Q: What is the target, and where does the antibody sit?

A: It is a VapC45 PIN-like domain-containing protein from Sphaerotilaceae. The antibody Fv is modelled against a helix near the C-terminus and the loops and strand that follow.

Q: The target sequence is: MALNLKFLFDNNLSPHLAAGMAEFSKTDVRVAQVVHLRSRFAANTPDEIWLPALATEGGWSIISCDQFKKTTAERELVRRHGLCVFVLDKQWAGKPFWEMSANFVTWWPTILGVAELTSKAAYRVPYKRQGQKTLEQIRA

The starting Fv is: VH: QVQLQESGPGLVKPSETLSLTCTVSGFSVSKNYSHWVRQAPGKGLEWLGVILYGGILLYNTPFTSRLTISVDTSKNQFSLKLSSVTAADTAVYYCARSIFDYFAHWGQGTLVTVSS VL: EIVLTQSPDFQSVTPKEKVTITCRASQSVRSHLHWYQQKPDQSPKLLIKHASTLISGIPSRFSGSGSGTDFTLTINSLEAEDAATYYCQQRYGMPATFGQGTKLEIK

Predicted complex (target, then binder):
Amino acid sequence: MALNLKFLFDNNLSPHLAAGMAEFSKTDVRVAQVVHLRSRFAANTPDEIWLPALATEGGWSIISCDQFKKTTAERELVRRHGLCVFVLDKQWAGKPFWEMSANFVTWWPTILGVAELTSKAAYRVPYKRQGQKTLEQIRA
Amino acid sequence: QVQLQESGPGLVKPSETLSLTCTVSGFSVSKNYSHWVRQAPGKGLEWLGVILYGGILLYNTPFTSRLTISVDTSKNQFSLKLSSVTAADTAVYYCARSIFDYFAHWGQGTLVTVSS
Amino acid sequence: EIVLTQSPDFQSVTPKEKVTITCRASQSVRSHLHWYQQKPDQSPKLLIKHASTLISGIPSRFSGSGSGTDFTLTINSLEAEDAATYYCQQRYGMPATFGQGTKLEIK
């Protein structure tokens, strides 16, 4: 069921943010795991290995940064497999850790909501929440 | 006992804005996923959009420029506005509540006809 | 988007016979496929969630099966009140999509 949600933070995001969100997520019965890529897979594991592994398990969502463009091979793998992807837009990259992390916590309920509603989607997460009413869907 | 009830004008002129309200009882719109779905005569069902926790909206891509979903938590209501309508927007409009990825509860539906 | 194609579009069926309706997805939805019944001038009513889980209060003559891309709704002994249009639905991938519908009539 969708009550077994799992989240993986891409290599370009802080493992400390992932660990913090893992701890906060213990307050939510819908969330089974929150991990960073390097805690689950060895450094430099190719996308062709870890993406299909997550897709086979099911229930995984990926948190990633917009400033890191996906390769043609990575886009094809996402298209072929059922994964939710949340891409933090460019403005997240320039923020101090604490400011970015606090802002990410305010977005977390929305990310959970999308992951609960569907198993395959891609959305851009803007940094600014005030005035933001709609998430932009990304084509994989 | 969960209930959803659509209300609004049944006739809208082309190029104008279609406006509907869903009145909800038995659950809180602020703590649930509330959707709009429509069904053109003789056609299948088409998902329009959903309002999430905190007021963030997800729209079906073809409707992103014309669709506005809003919520009034004090009245336990959520609303649909679809601008620049044409005859292709003639349909029965449903509000619905989802549990996970399926639509567990539906309103009765209201027919909206776009005609001169 | 994930397209759902039902078969048949229309079926006229004798009471007490077995009815089978299929739904094919354009890409895998695993078990995230749901079935609805819609009678004339009524809203859809959820029958089966997640391919095979019967909703409380729905008669046991209804059953669902399948995974991946191929799914089946079965009515084992058709009753007169089962005359309706049946839809499959997914939201494994966004946007949510529905099959075109299968209309059943009783003869």

How should I read the comparisons?

A: Every structure, and every gain, loss or tie, is computed rather than measured. Each step modifies the incumbent, the best design so far. Numbering is sequential along each chain, and antibody residues are marked heavy or light.

Q: The first step is heavy G54Q/light Y92H. What do the original residues touch?

A: Heavy G54 grazes target R129. Light Y92, in CDR-L3, lies against target G82, S119 and K120 and makes backbone hydrogen bonds along that stretch. The pair is strongly disfavored by the calculation. No reliable pose emerges, and neither substitution can be blamed alone.

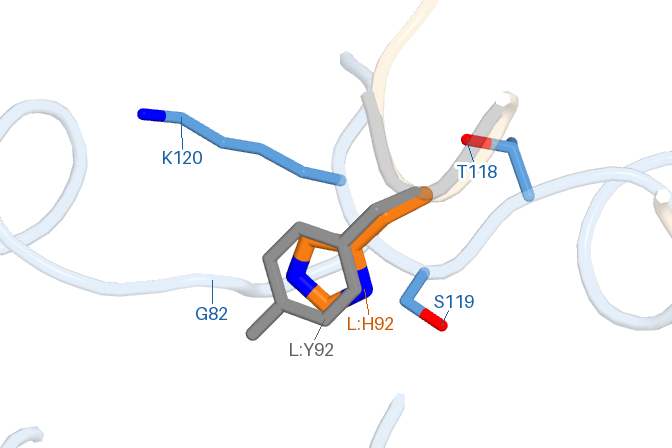
Light Y92H is overlaid on the earlier pose, with the old side chain gray, the new one orange, and target G82, T118, S119 and K120 blue. Dashes in these pictures mark polar contacts in a single prediction; some don't hold up in repeat predictions, and the text doesn't count them.

Q: What about heavy I56T?

A: This CDR-H2 isoleucine nestles among target W107, T110, R129, Q132, K133 and L135. Threonine is predicted to diminish binding sharply. The pose becomes uncertain, probably because a smaller, polar side chain covers this patch poorly.

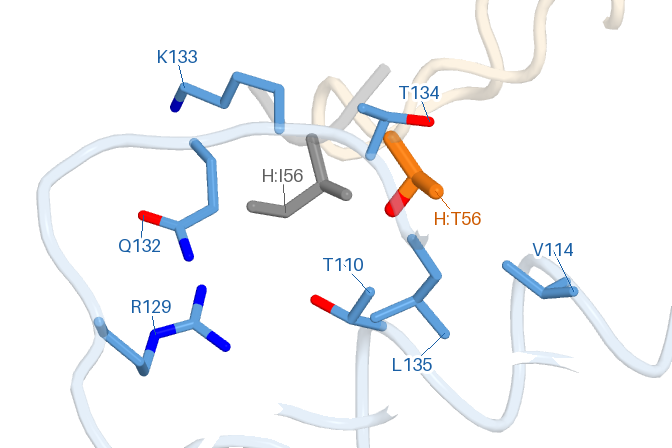
Heavy I56T is shown with target T110, R129, K133 and L135.

Q: And light R91F?

A: The arginine rests on target L117 and hydrogen-bonds to its backbone, while its own backbone bonds to target T118. Phenylalanine is predicted to boost binding greatly and joins the incumbent. It keeps the T118 bond and packs against both residues. Heavy H35 also gains contact with target L117, though light M94 loses some packing. An aromatic ring plausibly suits the leucine better than a charged group does.

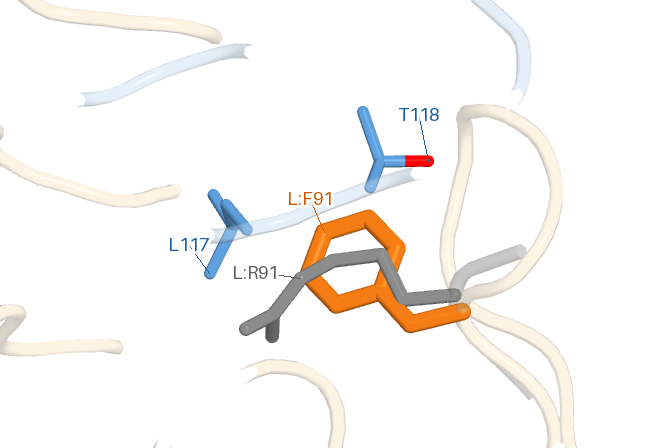
Light R91F is shown with target L117 and T118.

Q: How does heavy G54Y fare?

A: In this incumbent, the glycine backbone hydrogen-bonds to target R129. Tyrosine is disfavored by the calculation. It retains that bond and adds contact with target P109, so the contacts do not explain the loss.

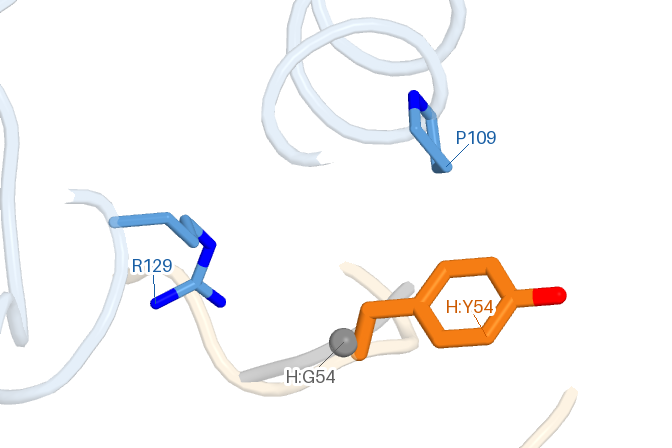
Heavy G54Y appears beside target P109 and R129.

Q: What happens with heavy H35M/light R30L?

A: Heavy H35 touches target L117, and light R30 hydrogen-bonds to the backbone of target A55 and T56. The calculation strongly disfavors the pair. Methionine hardly reaches L117, and leucine, whose side chain cannot hydrogen-bond, finds no lasting partner. Either loss could be responsible.

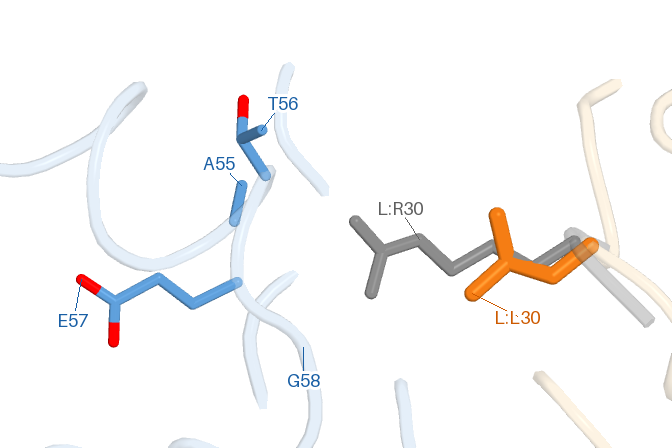
Light R30L is shown with target A55 through G58.

Q: And light H50I?

A: This CDR-L2 histidine only brushes target M1. Predicted binding is essentially unchanged, so the incumbent stays. Isoleucine makes no persistent contact, and light F91 loses its packing against target T118. The position seems peripheral.

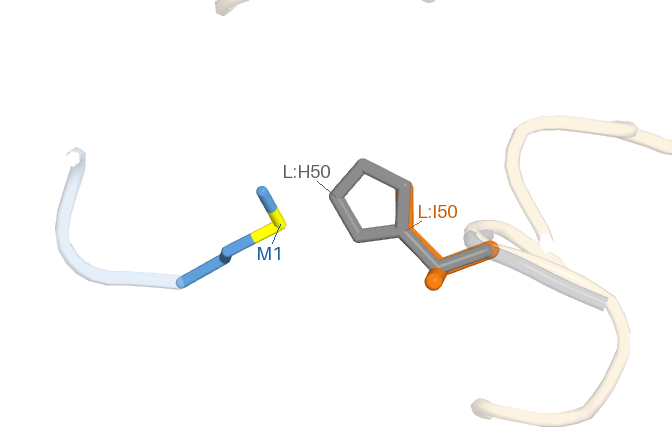
Light H50I appears with target M1.

Q: What of heavy G55A/light Y92N?

A: Heavy G55 skims target R129 and K133, while light Y92 contacts target G82 and the T118 to K120 loop. Together the substitutions are predicted to diminish binding greatly, leaving no dependable pose. A constrained heavy loop or the missing ring might each contribute.

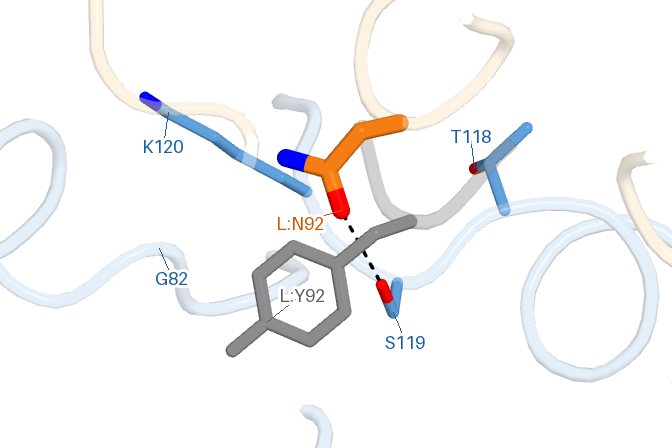
Light Y92N is shown with target G82 and T118 through K120.

Q: How about light G93L?

A: The glycine lightly touches target T118 and K120. Leucine is heavily disfavored by the calculation, and its placement is uncertain. Its bulk may disturb the backbone pairing on either side.

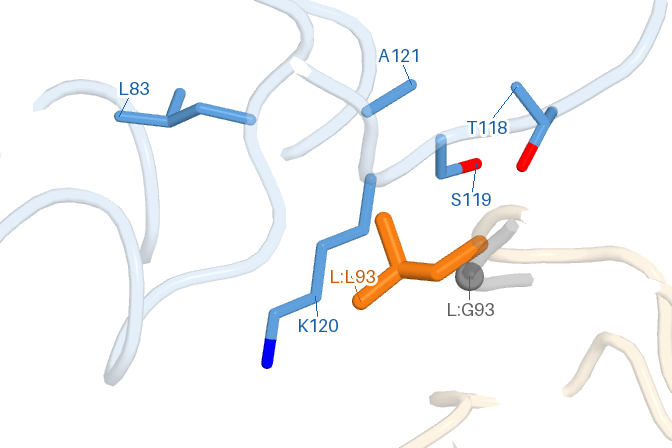
Light G93L is overlaid on the earlier pose near target L83 and T118 through A121.

Q: And heavy G55P?

A: This glycine has only glancing contact with target R129 and K133. Proline is predicted to diminish binding severely, with no trustworthy pose. The turn may need backbone angles that glycine allows and proline's ring forbids.

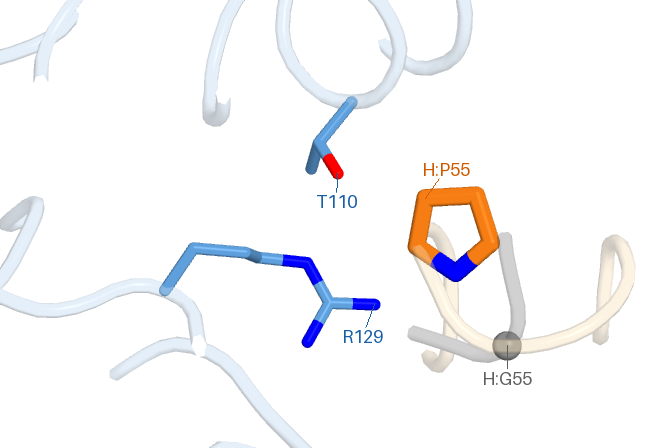
Heavy G55P is overlaid on the earlier pose beside target T110 and R129.

Q: What does heavy F100V do?

A: This CDR-H3 phenylalanine leans on target L3. Valine is strongly disfavored by the calculation. The complex is too uncertain for its contacts to show why.

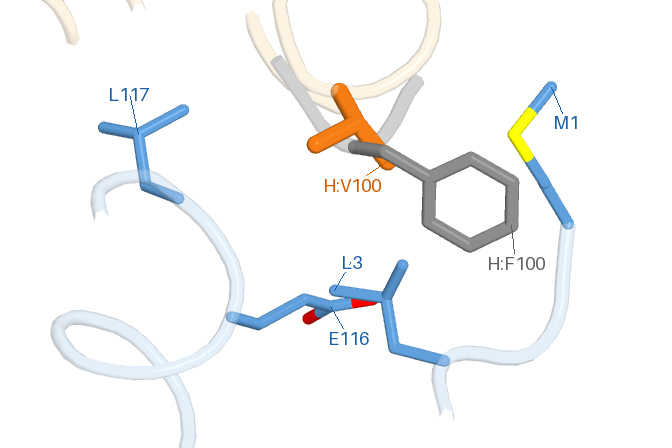
Heavy F100V is shown with target M1, L3, E116 and L117.

Q: And heavy I56F?

A: The isoleucine contacts target W107, T110, R129 and Q132 through L135. Phenylalanine is predicted to diminish binding greatly. It loses target T134 and L135, and heavy L58 also loses L135. Taken with threonine, this suggests that shape matters as well as hydrophobicity.

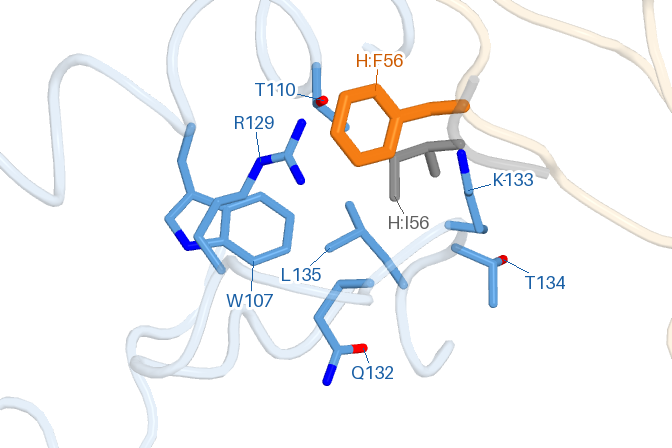
Heavy I56F appears among target W107, T110, R129 and Q132 through L135.

Q: What about heavy L57A?

A: The leucine pairs backbone to backbone with target K133. Alanine is favored by the calculation and is carried forward. That bond persists and the backbone gains another to target T134, although heavy I56 loses target L135. A smaller side chain may let the backbone settle more comfortably.

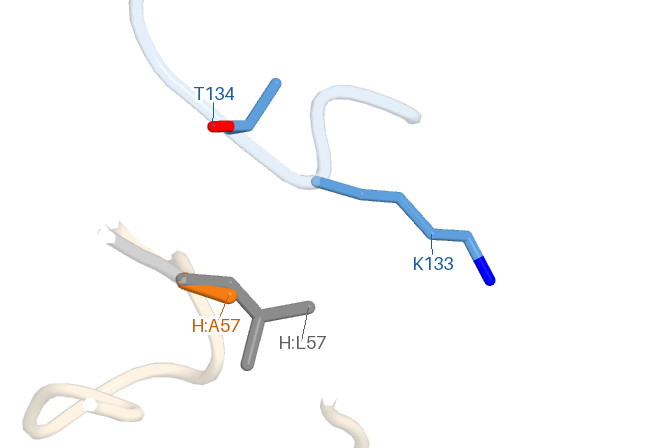
Heavy L57A is shown with target K133 and T134.

Q: How does heavy F100G compare?

A: The ring now touches target M1, L3 and E116. The calculation is indifferent to glycine, and the incumbent stands. Glycine merely grazes target E116 and L117, so the ring appears dispensable. Valine's penalty might instead reflect branching near the backbone, though it arises in a different incumbent.

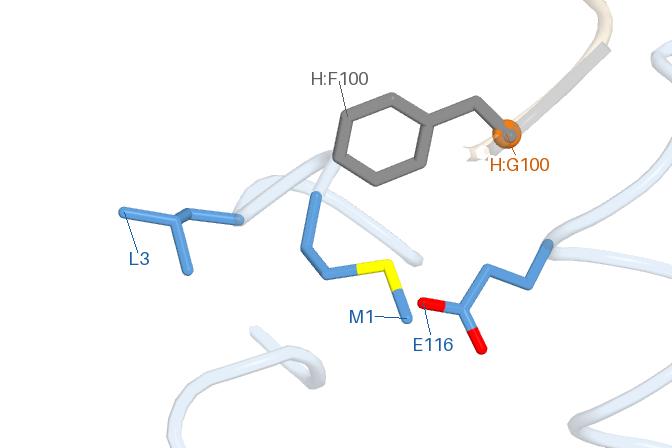
Heavy F100G appears with target M1, L3 and E116.

Q: And heavy F100W/light Y92L?

A: Heavy F100 has those same three partners, and light Y92 packs against target G82 and S119. This step is predicted to diminish binding sharply. Tryptophan keeps only target L3. Leucine preserves the backbone bonds but trades packing on target G82 for K120, and light R30 loses its bond to target A55. The two substitutions' effects cannot be separated.

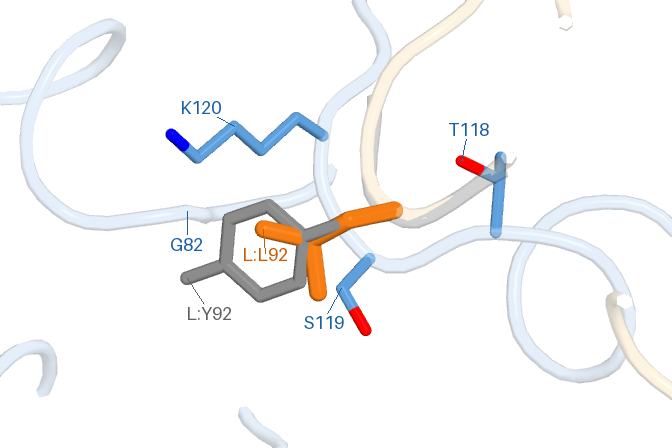
Light Y92L is shown with target G82 and T118 through K120.

Q: What about heavy I56L/F100Y?

A: Heavy I56 touches target W107, T110, R129 and Q132 through T134, and heavy F100 touches target M1, L3 and E116. Predicted binding holds level, so neither substitution is kept. Leucine adds target L135, while tyrosine drops target E116. Both conservative changes seem tolerated, although opposing effects could cancel.

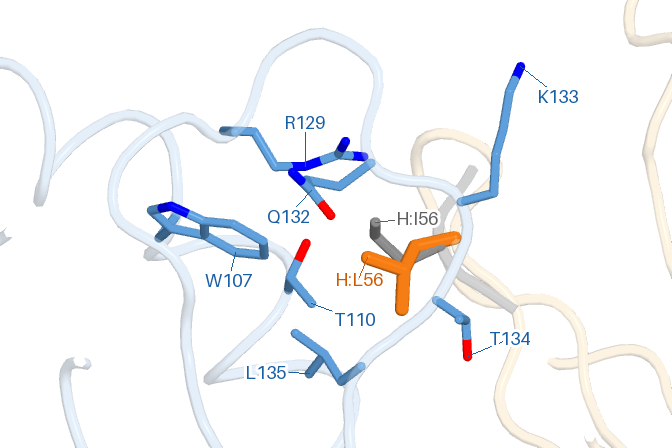
Heavy I56L appears among target W107, T110, R129 and Q132 through L135.

Q: And light Q27W?

A: This CDR-L1 glutamine hydrogen-bonds to target K120. Tryptophan is neutral in the calculation, leaving the incumbent in place. It lies against target R80, H81 and K120, perhaps compensating for the lost bond.

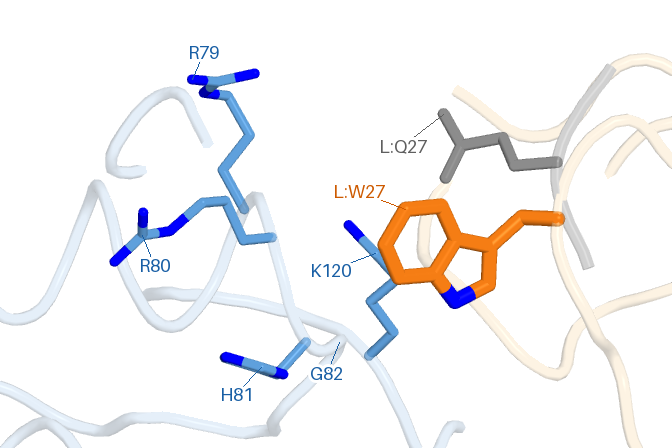
Light Q27W is shown with target R80, H81 and K120.

Q: How does heavy Y33H/G54D fare?

A: Heavy Y33, in CDR-H1, covers target G113, E116 and L117 and hydrogen-bonds to E116. Heavy G54 bonds through its backbone to target R129. The pair is predicted to boost binding and enters the incumbent.

Those contacts survive, and histidine adds a hydrogen bond to the backbone of target G113. Aspartate bonds to target T110 and forms a salt bridge with target R129. Nearby, heavy Y53 gains hydrogen bonds to target R30 and the backbone of target P109 and G113. This richer polar network probably explains the gain, but neither substitution earns the credit alone.

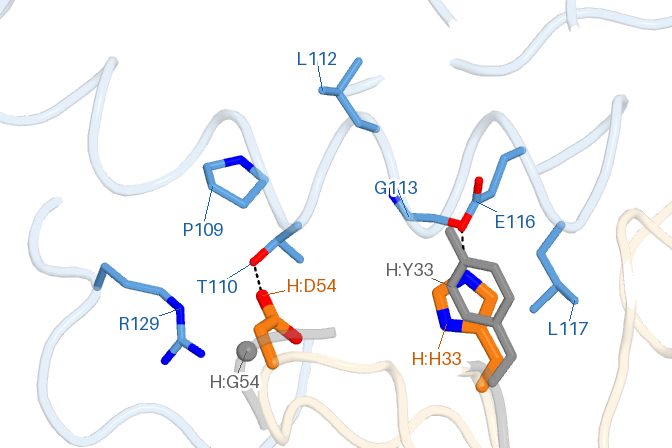
Heavy Y33H/G54D is shown with target T110, G113, E116, L117 and R129.

Q: Which design ranks highest overall?

A: The one carrying heavy Y33H/G54D/L57A and light R91F. The calculation strongly favors it over the start, and its interface is predicted with confidence.

Its sequence is: VH: QVQLQESGPGLVKPSETLSLTCTVSGFSVSKNHSHWVRQAPGKGLEWLGVILYDGIALYNTPFTSRLTISVDTSKNQFSLKLSSVTAADTAVYYCARSIFDYFAHWGQGTLVTVSS VL: EIVLTQSPDFQSVTPKEKVTITCRASQSVRSHLHWYQQKPDQSPKLLIKHASTLISGIPSRFSGSGSGTDFTLTINSLEAEDAATYYCQQFYGMPATFGQGTKLEIK

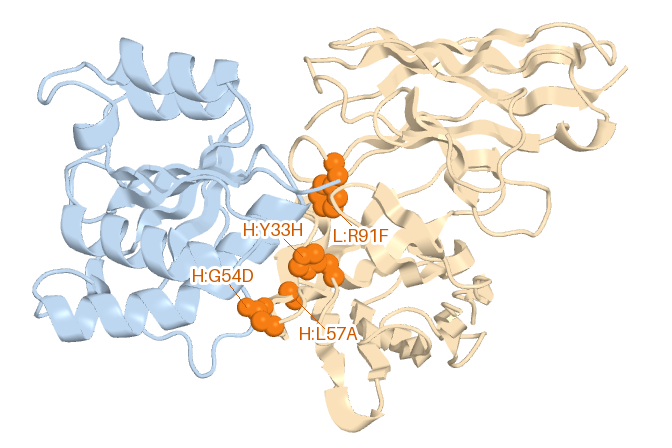
The final complex is shown with the target pale blue, the binder pale orange and side chains that differ from the start as orange spheres.

Q: What does this target want from a binder?

A: The predictions favor enclosing target L117 with phenylalanine at light 91, alongside heavy H33, H35 and V50. Heavy 56 suits an aliphatic side chain, isoleucine or probably leucine, and heavy 57 does better with alanine than leucine. Heavy H33 and D54, as a pair, supply polar partners for the target helix and R129.

Backbone pairing holds two target loops, with heavy A57 at target K133, and light Y92 and M94 along target T118 to K120. The predictions support keeping glycine nearby, at heavy 55 and light 93. Light Y92, light R30 and heavy H35 also look worth retaining, though that evidence comes only from paired substitutions.

They argue against threonine or phenylalanine at heavy 56, tyrosine at heavy 54, proline at heavy 55, leucine at light 93 and valine at heavy 100, even though glycine is tolerated there. Light 27 and 50 appear more forgiving.